Side-chain swaps in a minibinder for a bromodomain-containing protein

The target is a bromodomain-containing protein from Neocallimastigaceae, possibly one domain of it: MIWNDIANHRYGPVFLNPVKVEDAPDYYDIIKKPMDLNSIKQRVKDGIITNTIEFHRDVMLMCTNSLMYNQEDSEVYPMALEMKEHADHEIKNLRMYENRRQQRNTTTSKQPSAGTVRRRISVNSTHEDK

The starting design is a helical minibinder of 81 residues: SEEELEREKLADELFYEVRDSILEAVSALRKGDDKAEAAALERYNSAGKKGVALRPGDRYVVDSLIENHPALFKKVEAAAQ

In silico complex, binder last:
Amino acid sequence: MIWNDIANHRYGPVFLNPVKVEDAPDYYDIIKKPMDLNSIKQRVKDGIITNTIEFHRDVMLMCTNSLMYNQEDSEVYPMALEMKEHADHEIKNLRMYENRRQQRNTTTSKQPSAGTVRRRISVNSTHEDK
Amino acid sequence: SEEELEREKLADELFYEVRDSILEAVSALRKGDDKAEAAALERYNSAGKKGVALRPGDRYVVDSLIENHPALFKKVEAAAQ
């Protein structure tokens, strides 16, 4: 679900796939840890990304790689900056939600049943409750 | 708990401060703005001296950014030793 919020941003397509060497011949000489949205999706599926903090870190790697490769006057640099700010905002909101649930659970002394946390990071979920 | 919430906020703020100081240092380097570069590296160094460790995954991201411009940050690491 959060993956869809990032990927469906108007500049999501810019970051969907790995940078092609033909488009940026020196990219992999400069960027040592490449990251893209489809790779993030696969890492969620593979259980490498298991929570909101880990998801945000890989999205930040993706965005900041672009900010570190591209000149500030390039077309892509402001797109990467907007994506970074968007992701920071979405993660801030999700972490606030998670904290409210944790406080509720602590106050009531009652643990939630299974399954609730899974829905906060799901690249396969096509439905938010709307 | 409120203590856990506050600690998570502080950890997030540390990550953002370190991340953003790195981005500013690289931007200043590109522009040839020596004053801005020095200010950004001091901001980076000051964040690292607060006695608070970055969470391990945050450190992974930060280390990756530094590896993109190792010569810029190697001088800061050497001076800190």

The site is mostly helical. Target Met60, Thr64, Leu67 and Met68 offer largely nonpolar surface, bordered by charged residues such as Lys33, Arg57, Glu72, Lys84, Asp88 and Arg95. The binder meets it mainly with helices 1 and 3. All structures and binding effects here are computed, not measured. Each candidate adds swaps to the best design so far and is compared with it; only improvements are carried forward.

With p.Tyr60Asp and p.Ser64Asp in helix 3, the binder likely ranks below the starting design. Both original residues rest against target Lys33. Binder Asp64 forms a salt bridge with that lysine, but Asp60 only grazes target Arg57, and the binder shifts. The new charge pair may not repay the lost aromatic packing.

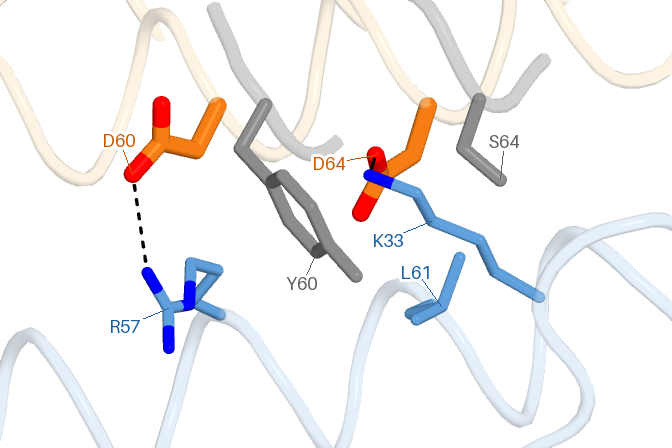
Binder p.Tyr60Asp and p.Ser64Asp with target Lys33, Arg57 and Leu61 (old side chains gray, new orange, target blue). In every panel, a dashed line is a polar contact in that particular model; a bond that most other predictions lack is treated as absent in the text.

The helix 1 swaps p.Asp12Gln and p.Ser27Val are predicted to weaken binding. Position 12 trades a salt bridge with target Arg95 for a hydrogen bond to target His56. Valine, having no hydroxyl, merely touches target Glu72 where serine donated a hydrogen bond. Either loss could matter.

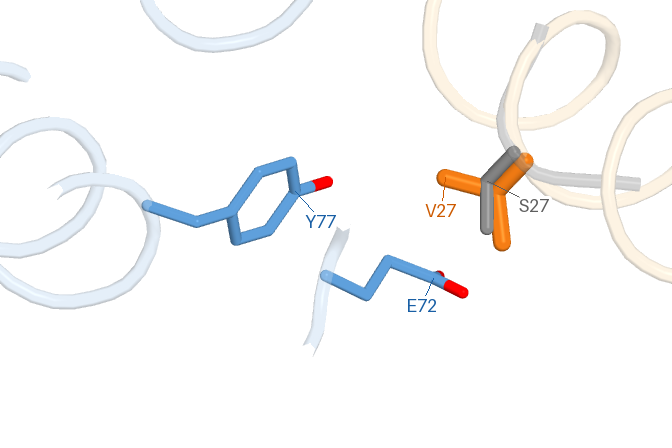
Binder p.Ser27Val with target Glu72 and Tyr77.

As a result of p.Arg30Val and p.Asp58Trp, predicted affinity falls sharply, and no reliable binding arrangement emerges. Binder Arg30 hydrogen-bonds to the backbone of target Leu67, Met68 and Asn70, which a valine side chain cannot do. Binder Asp58 has no lasting contact, though a bulky replacement could also interfere.

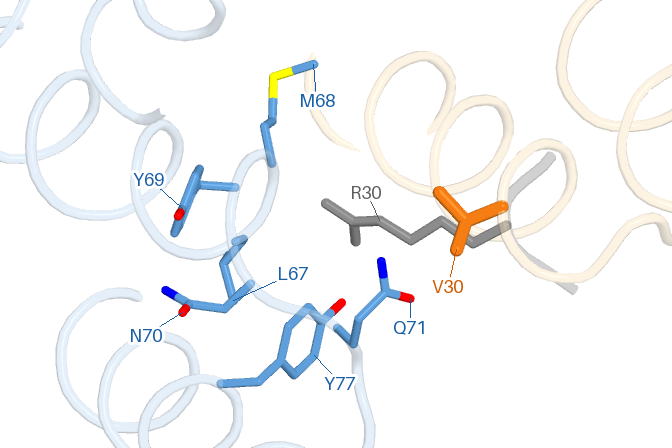
Binder p.Arg30Val, overlaid on the earlier pose, with target Leu67 through Gln71.

With p.Leu23Met and p.Glu67Lys, the binder likely ranks far below the best design so far, and its placement is uncertain. Binder Leu23 nestles among target Thr64, Leu67, Met68 and Lys84, where flexible methionine may fit less well. The other swap reverses a charge paired with target Lys33.

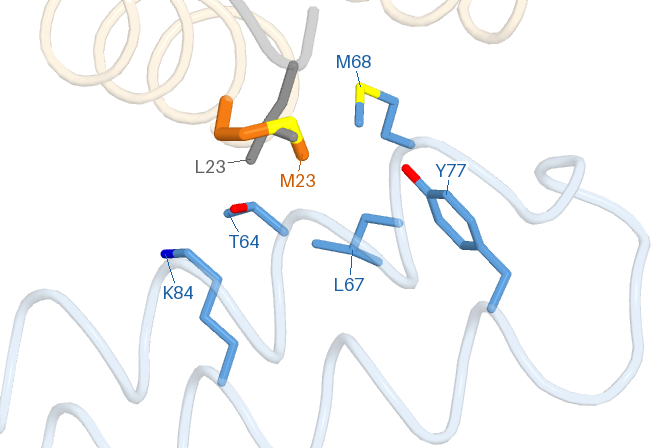
Binder p.Leu23Met with target Thr64, Leu67, Met68 and Lys84.

The adjacent swaps p.Arg30Tyr and p.Lys31Phe greatly weaken predicted binding, leaving no dependable pose. Aromatic rings probably cannot replace arginine's multiple hydrogen bonds to the target backbone or lysine's salt bridge with target Glu72.

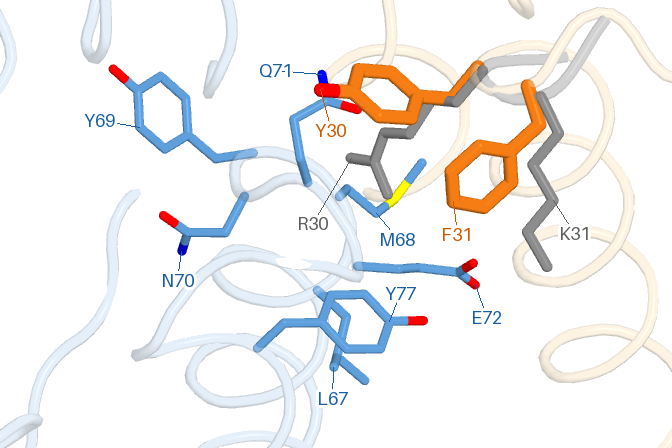
Binder p.Arg30Tyr and p.Lys31Phe, overlaid on the earlier pose, with target Leu67 through Glu72.

After p.Tyr16Lys and p.Arg30Lys, expected affinity drops steeply, and the binder finds no settled position. Position 16 gives up a ring lying against target His56 and Asp88. Position 30 stays positive, but lysine's single amine may not span the backbone oxygens that arginine's broad guanidinium group reaches.

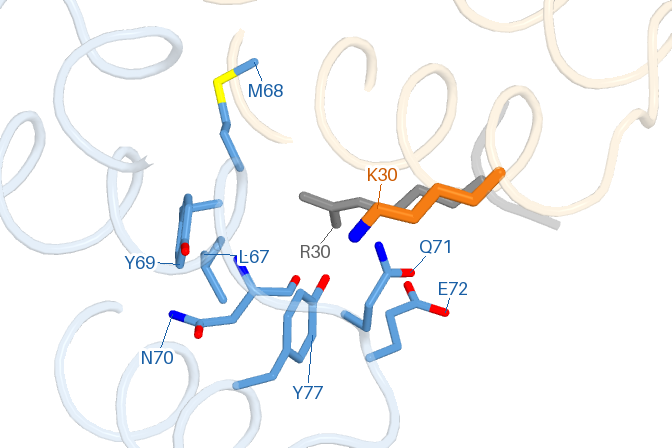
Binder p.Arg30Lys, overlaid on the earlier pose, with target Leu67 through Glu72.

With p.Arg19Lys and p.Arg55Pro, the binder likely ranks far lower, with no trustworthy pose. Binder Arg19 lies along target Met60, Thr64 and Lys84 and pairs with target Asp88. Binder Arg55 sits in a loop near target Arg95; proline removes that like charge but may distort the loop.

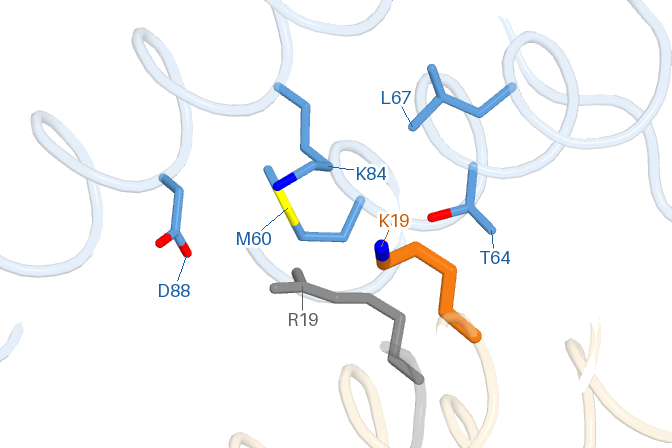
Binder p.Arg19Lys with target Met60, Thr64, Lys84 and Asp88.

In helix 1, p.Leu10Glu and p.Phe15Trp are predicted to weaken binding. Position 10 has no lasting target contact either way, and tryptophan leans on target Met60 just as phenylalanine does. The contacts do not explain the decline.

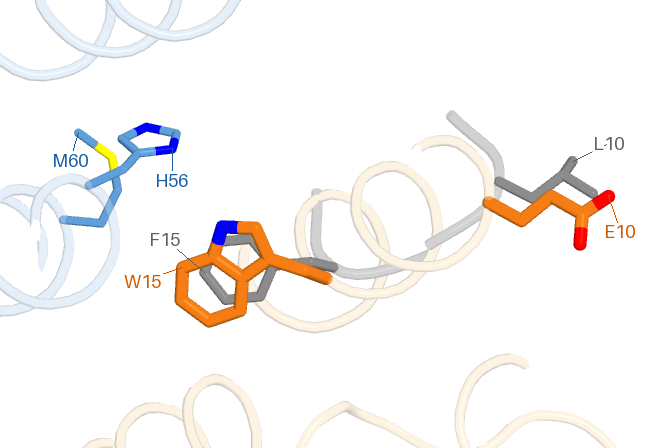
Binder p.Leu10Glu and p.Phe15Trp with target His56 and Met60.

As a result of p.Tyr16Leu and p.Asp58Arg, computed affinity decreases greatly, and the model cannot place the binder reliably. Leucine replaces the ring against target His56 and Asp88. Arginine reverses a charge at the start of helix 3, where acidic residues tend to stabilize a helix. Either could be responsible.

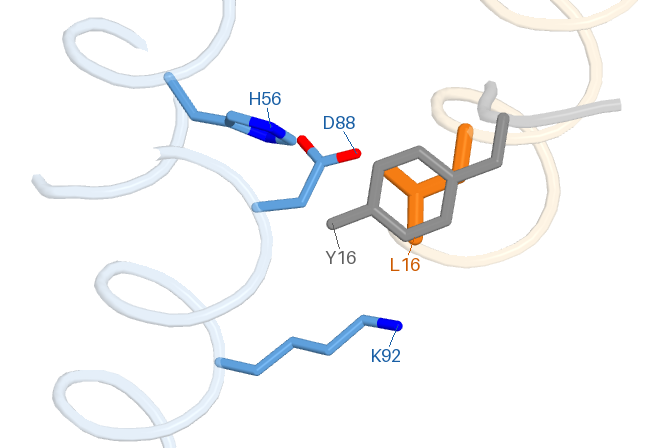
Binder p.Tyr16Leu with target His56, Asp88 and Lys92.

With p.Val26Ile and p.Lys31Arg, the binder likely ranks below the best design so far. Binder Ile26 still touches target Met68, and binder Arg31 keeps the salt bridge with target Glu72, so the contacts reveal no cause.

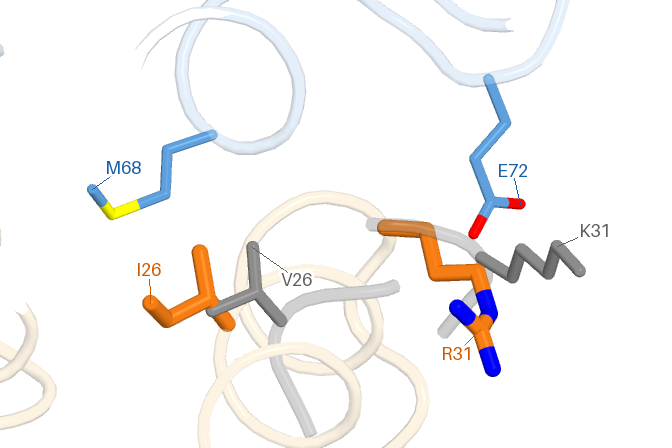
Binder p.Val26Ile and p.Lys31Arg with target Met68 and Glu72.

At opposite ends of helix 1, p.Leu5Gln and p.Lys31Pro sharply weaken predicted binding and leave the pose unresolved. Glutamine replaces a leucine resting on target Asn99. Proline cannot pair with target Glu72 and, lacking a backbone amide hydrogen, may disturb the helix beside binder Arg30.

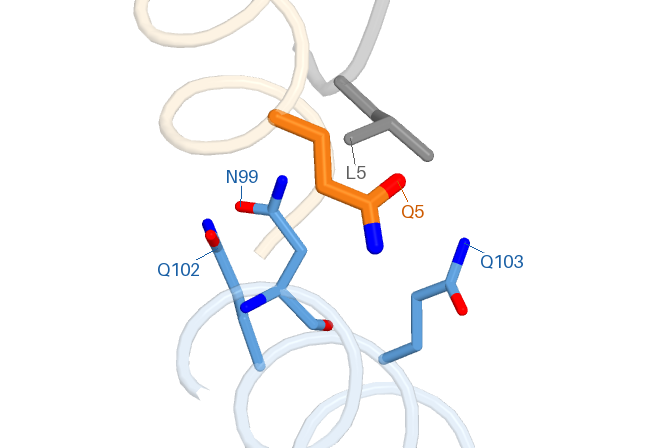
Binder p.Leu5Gln, overlaid on the earlier pose, with target Asn99, Gln102 and Gln103.

As a result of p.Arg19Gln and p.Lys75Ser, predicted affinity increases greatly, and this candidate becomes the best design so far. Binder Gln19 stays against target Met60 and hydrogen-bonds to target Thr64, shedding both the salt bridge with target Asp88 and the like charge beside target Lys84. Binder Ser75 grazes target Asp26 and Ile30, where lysine had no steady contact, and binder Ile22 now reaches target Met68. A neutral amide plausibly suits this mixed surface, but neither swap can be credited alone.

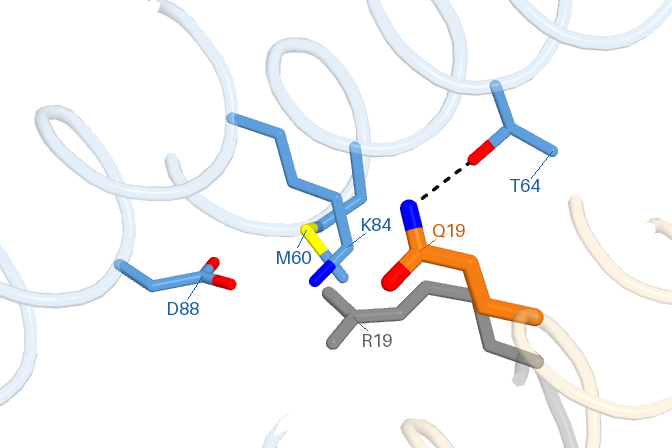
Binder p.Arg19Gln with target Met60, Thr64, Lys84 and Asp88.

With p.Gln19Leu and p.Leu65Met, the binder likely ranks below that new best. Binder Leu19 touches target Thr64 without a hydrogen bond and leaves target Met60. Binder Met65 keeps target Thr64 and Met68 but loses target Leu61. Both swaps may loosen the central fit.

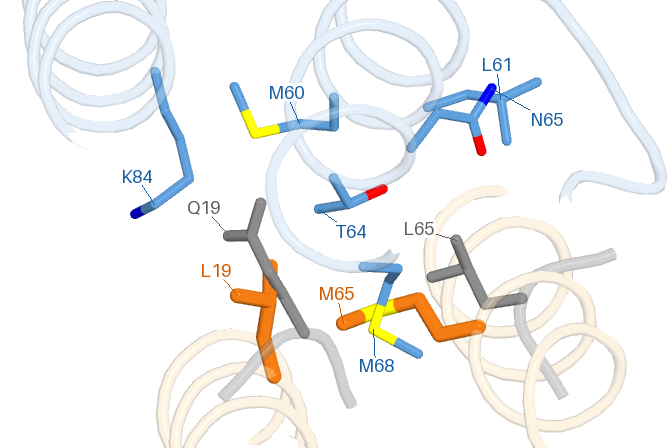
Binder p.Gln19Leu and p.Leu65Met with target Met60, Leu61, Thr64 and Met68.

The swaps p.Phe15Leu in helix 1 and p.Gly51Ala in helix 2 are predicted to strengthen binding, and both are carried forward. Binder Leu15 sits against target His56 and Met60, whereas phenylalanine met Arg57 and Met60. Binder Val61 now reaches target Met60 too, perhaps because leucine leaves more room. Binder Ala51 makes no steady target contact but may stabilize its helix.

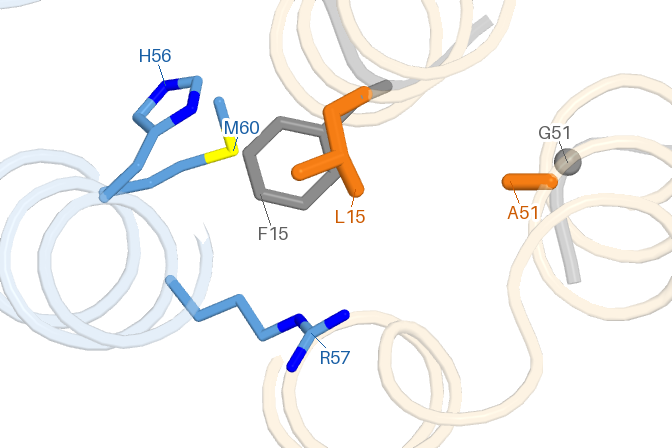
Binder p.Phe15Leu and p.Gly51Ala with target His56, Arg57 and Met60.

After p.Gln19Arg and p.Glu67Lys, predicted affinity holds about level, and the best design so far stands. Binder Arg19 regains its salt bridge with target Asp88, along with the like charge near target Lys84, and drops the hydrogen bond to target Thr64. Binder Lys67 only brushes target Ile30 and Lys32, where glutamate lay against Lys32. Arginine thus seems workable here, which cautions against crediting the earlier gain to Gln19 alone.

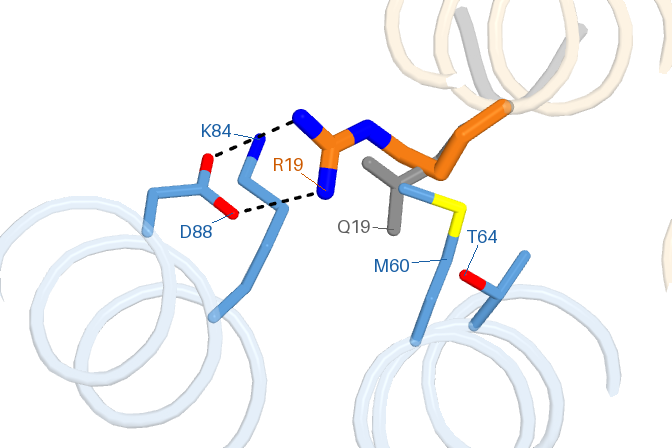
Binder p.Gln19Arg with target Met60, Thr64, Lys84 and Asp88.

With p.Glu8Tyr and p.Tyr16Lys, the binder likely ranks alongside the best design so far, and neither swap is kept. Position 8 loses its salt bridge with target Arg95. Position 16 loses a hydrogen bond to target His56 and packing against target His56, Met60, Asp88 and Lys92, placing a like charge near target Lys84 instead. The contacts do not explain this tolerance, although it points toward p.Arg30Lys in the earlier pairing, made on a different background.

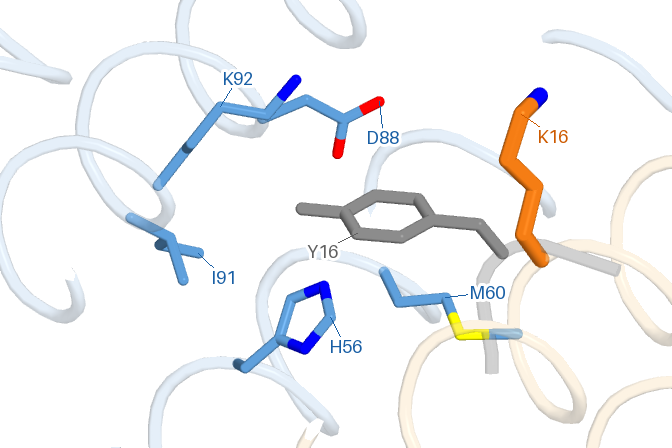
Binder p.Tyr16Lys with target His56, Met60, Asp88 and Lys92.

The helix 3 swaps p.Val61Pro and p.Ala71Gly greatly weaken predicted binding, and no convincing pose remains. Binder Val61 lies against target Arg57 and Met60, and binder Ala71 against target Ile30. Proline and glycine both tend to destabilize helices, so the damage may extend beyond those contacts.

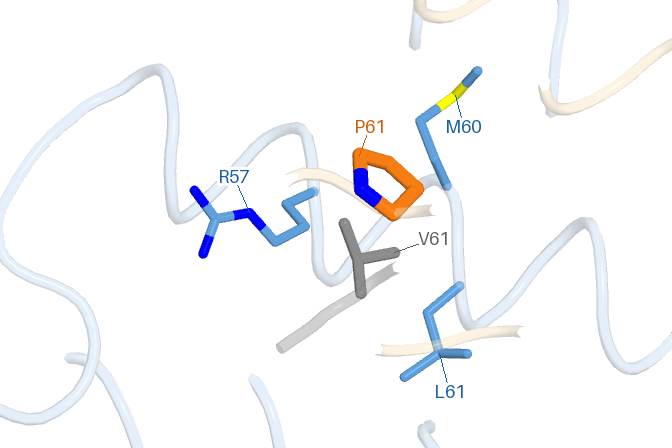
Binder p.Val61Pro with target Arg57, Met60 and Leu61.

As a result of p.Glu8Asn and p.Val61Glu, expected affinity falls sharply. Binder Asn8 touches target Ile53 instead of pairing with target Arg95. Binder Glu61 contacts target Arg57 without a salt bridge, and target Met60 loses its packing with binder positions 15, 16 and 61. Since another candidate tolerates losing Glu8, a charge beside this nonpolar patch is the likelier cause.

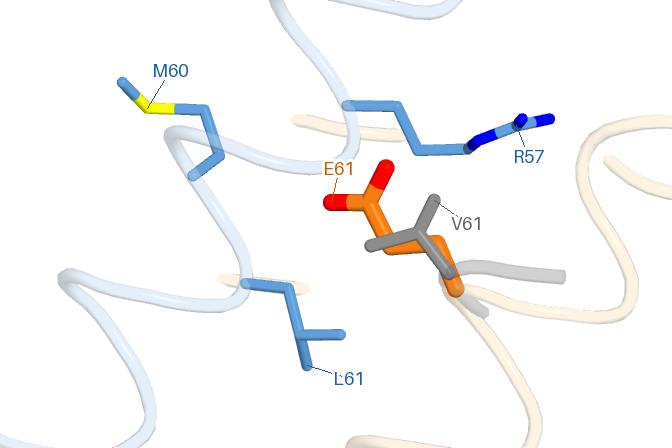
Binder p.Val61Glu with target Arg57, Met60 and Leu61.

The best design overall carries p.Phe15Leu, p.Arg19Gln, p.Gly51Ala and p.Lys75Ser, and ranks far above the start in predicted binding, with a confidently modelled interface: SEEELEREKLADELLYEVQDSILEAVSALRKGDDKAEAAALERYNSAGKKAVALRPGDRYVVDSLIENHPALFKSVEAAAQ

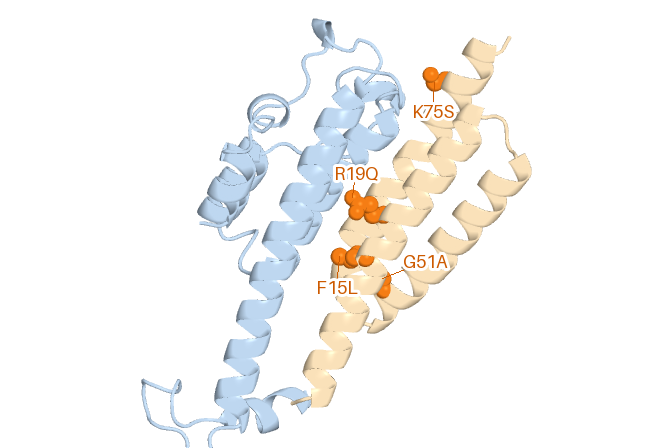
The final complex, target pale blue and binder pale orange, with side chains that differ from the start as orange spheres.

For this target, the predictions favor moderately sized nonpolar side chains at the center: binder Leu15 and Val61 against target Met60, and binder Ile22, Leu23, Val26 and Leu65 across target Leu61, Thr64, Leu67 and Met68. Binder position 19 suits a long polar residue, glutamine or arginine. They also favor binder Arg30 for hydrogen bonds to the target backbone at Met68, Tyr69 and Asn70; every candidate replacing it fares far worse, though always with a second swap.

Around the edge, the favored design pairs binder Asp12 with target Arg95, Ser27 with target Glu72, and Asp58 and Tyr60 with target Arg57. Binder positions 8, 16 and 67 appear more forgiving. The predictions argue against proline or glycine in the contacting helices, charge at binder position 61, and extra bulk at position 15, and they give no reason to assume that a conservative swap or an added salt bridge will help.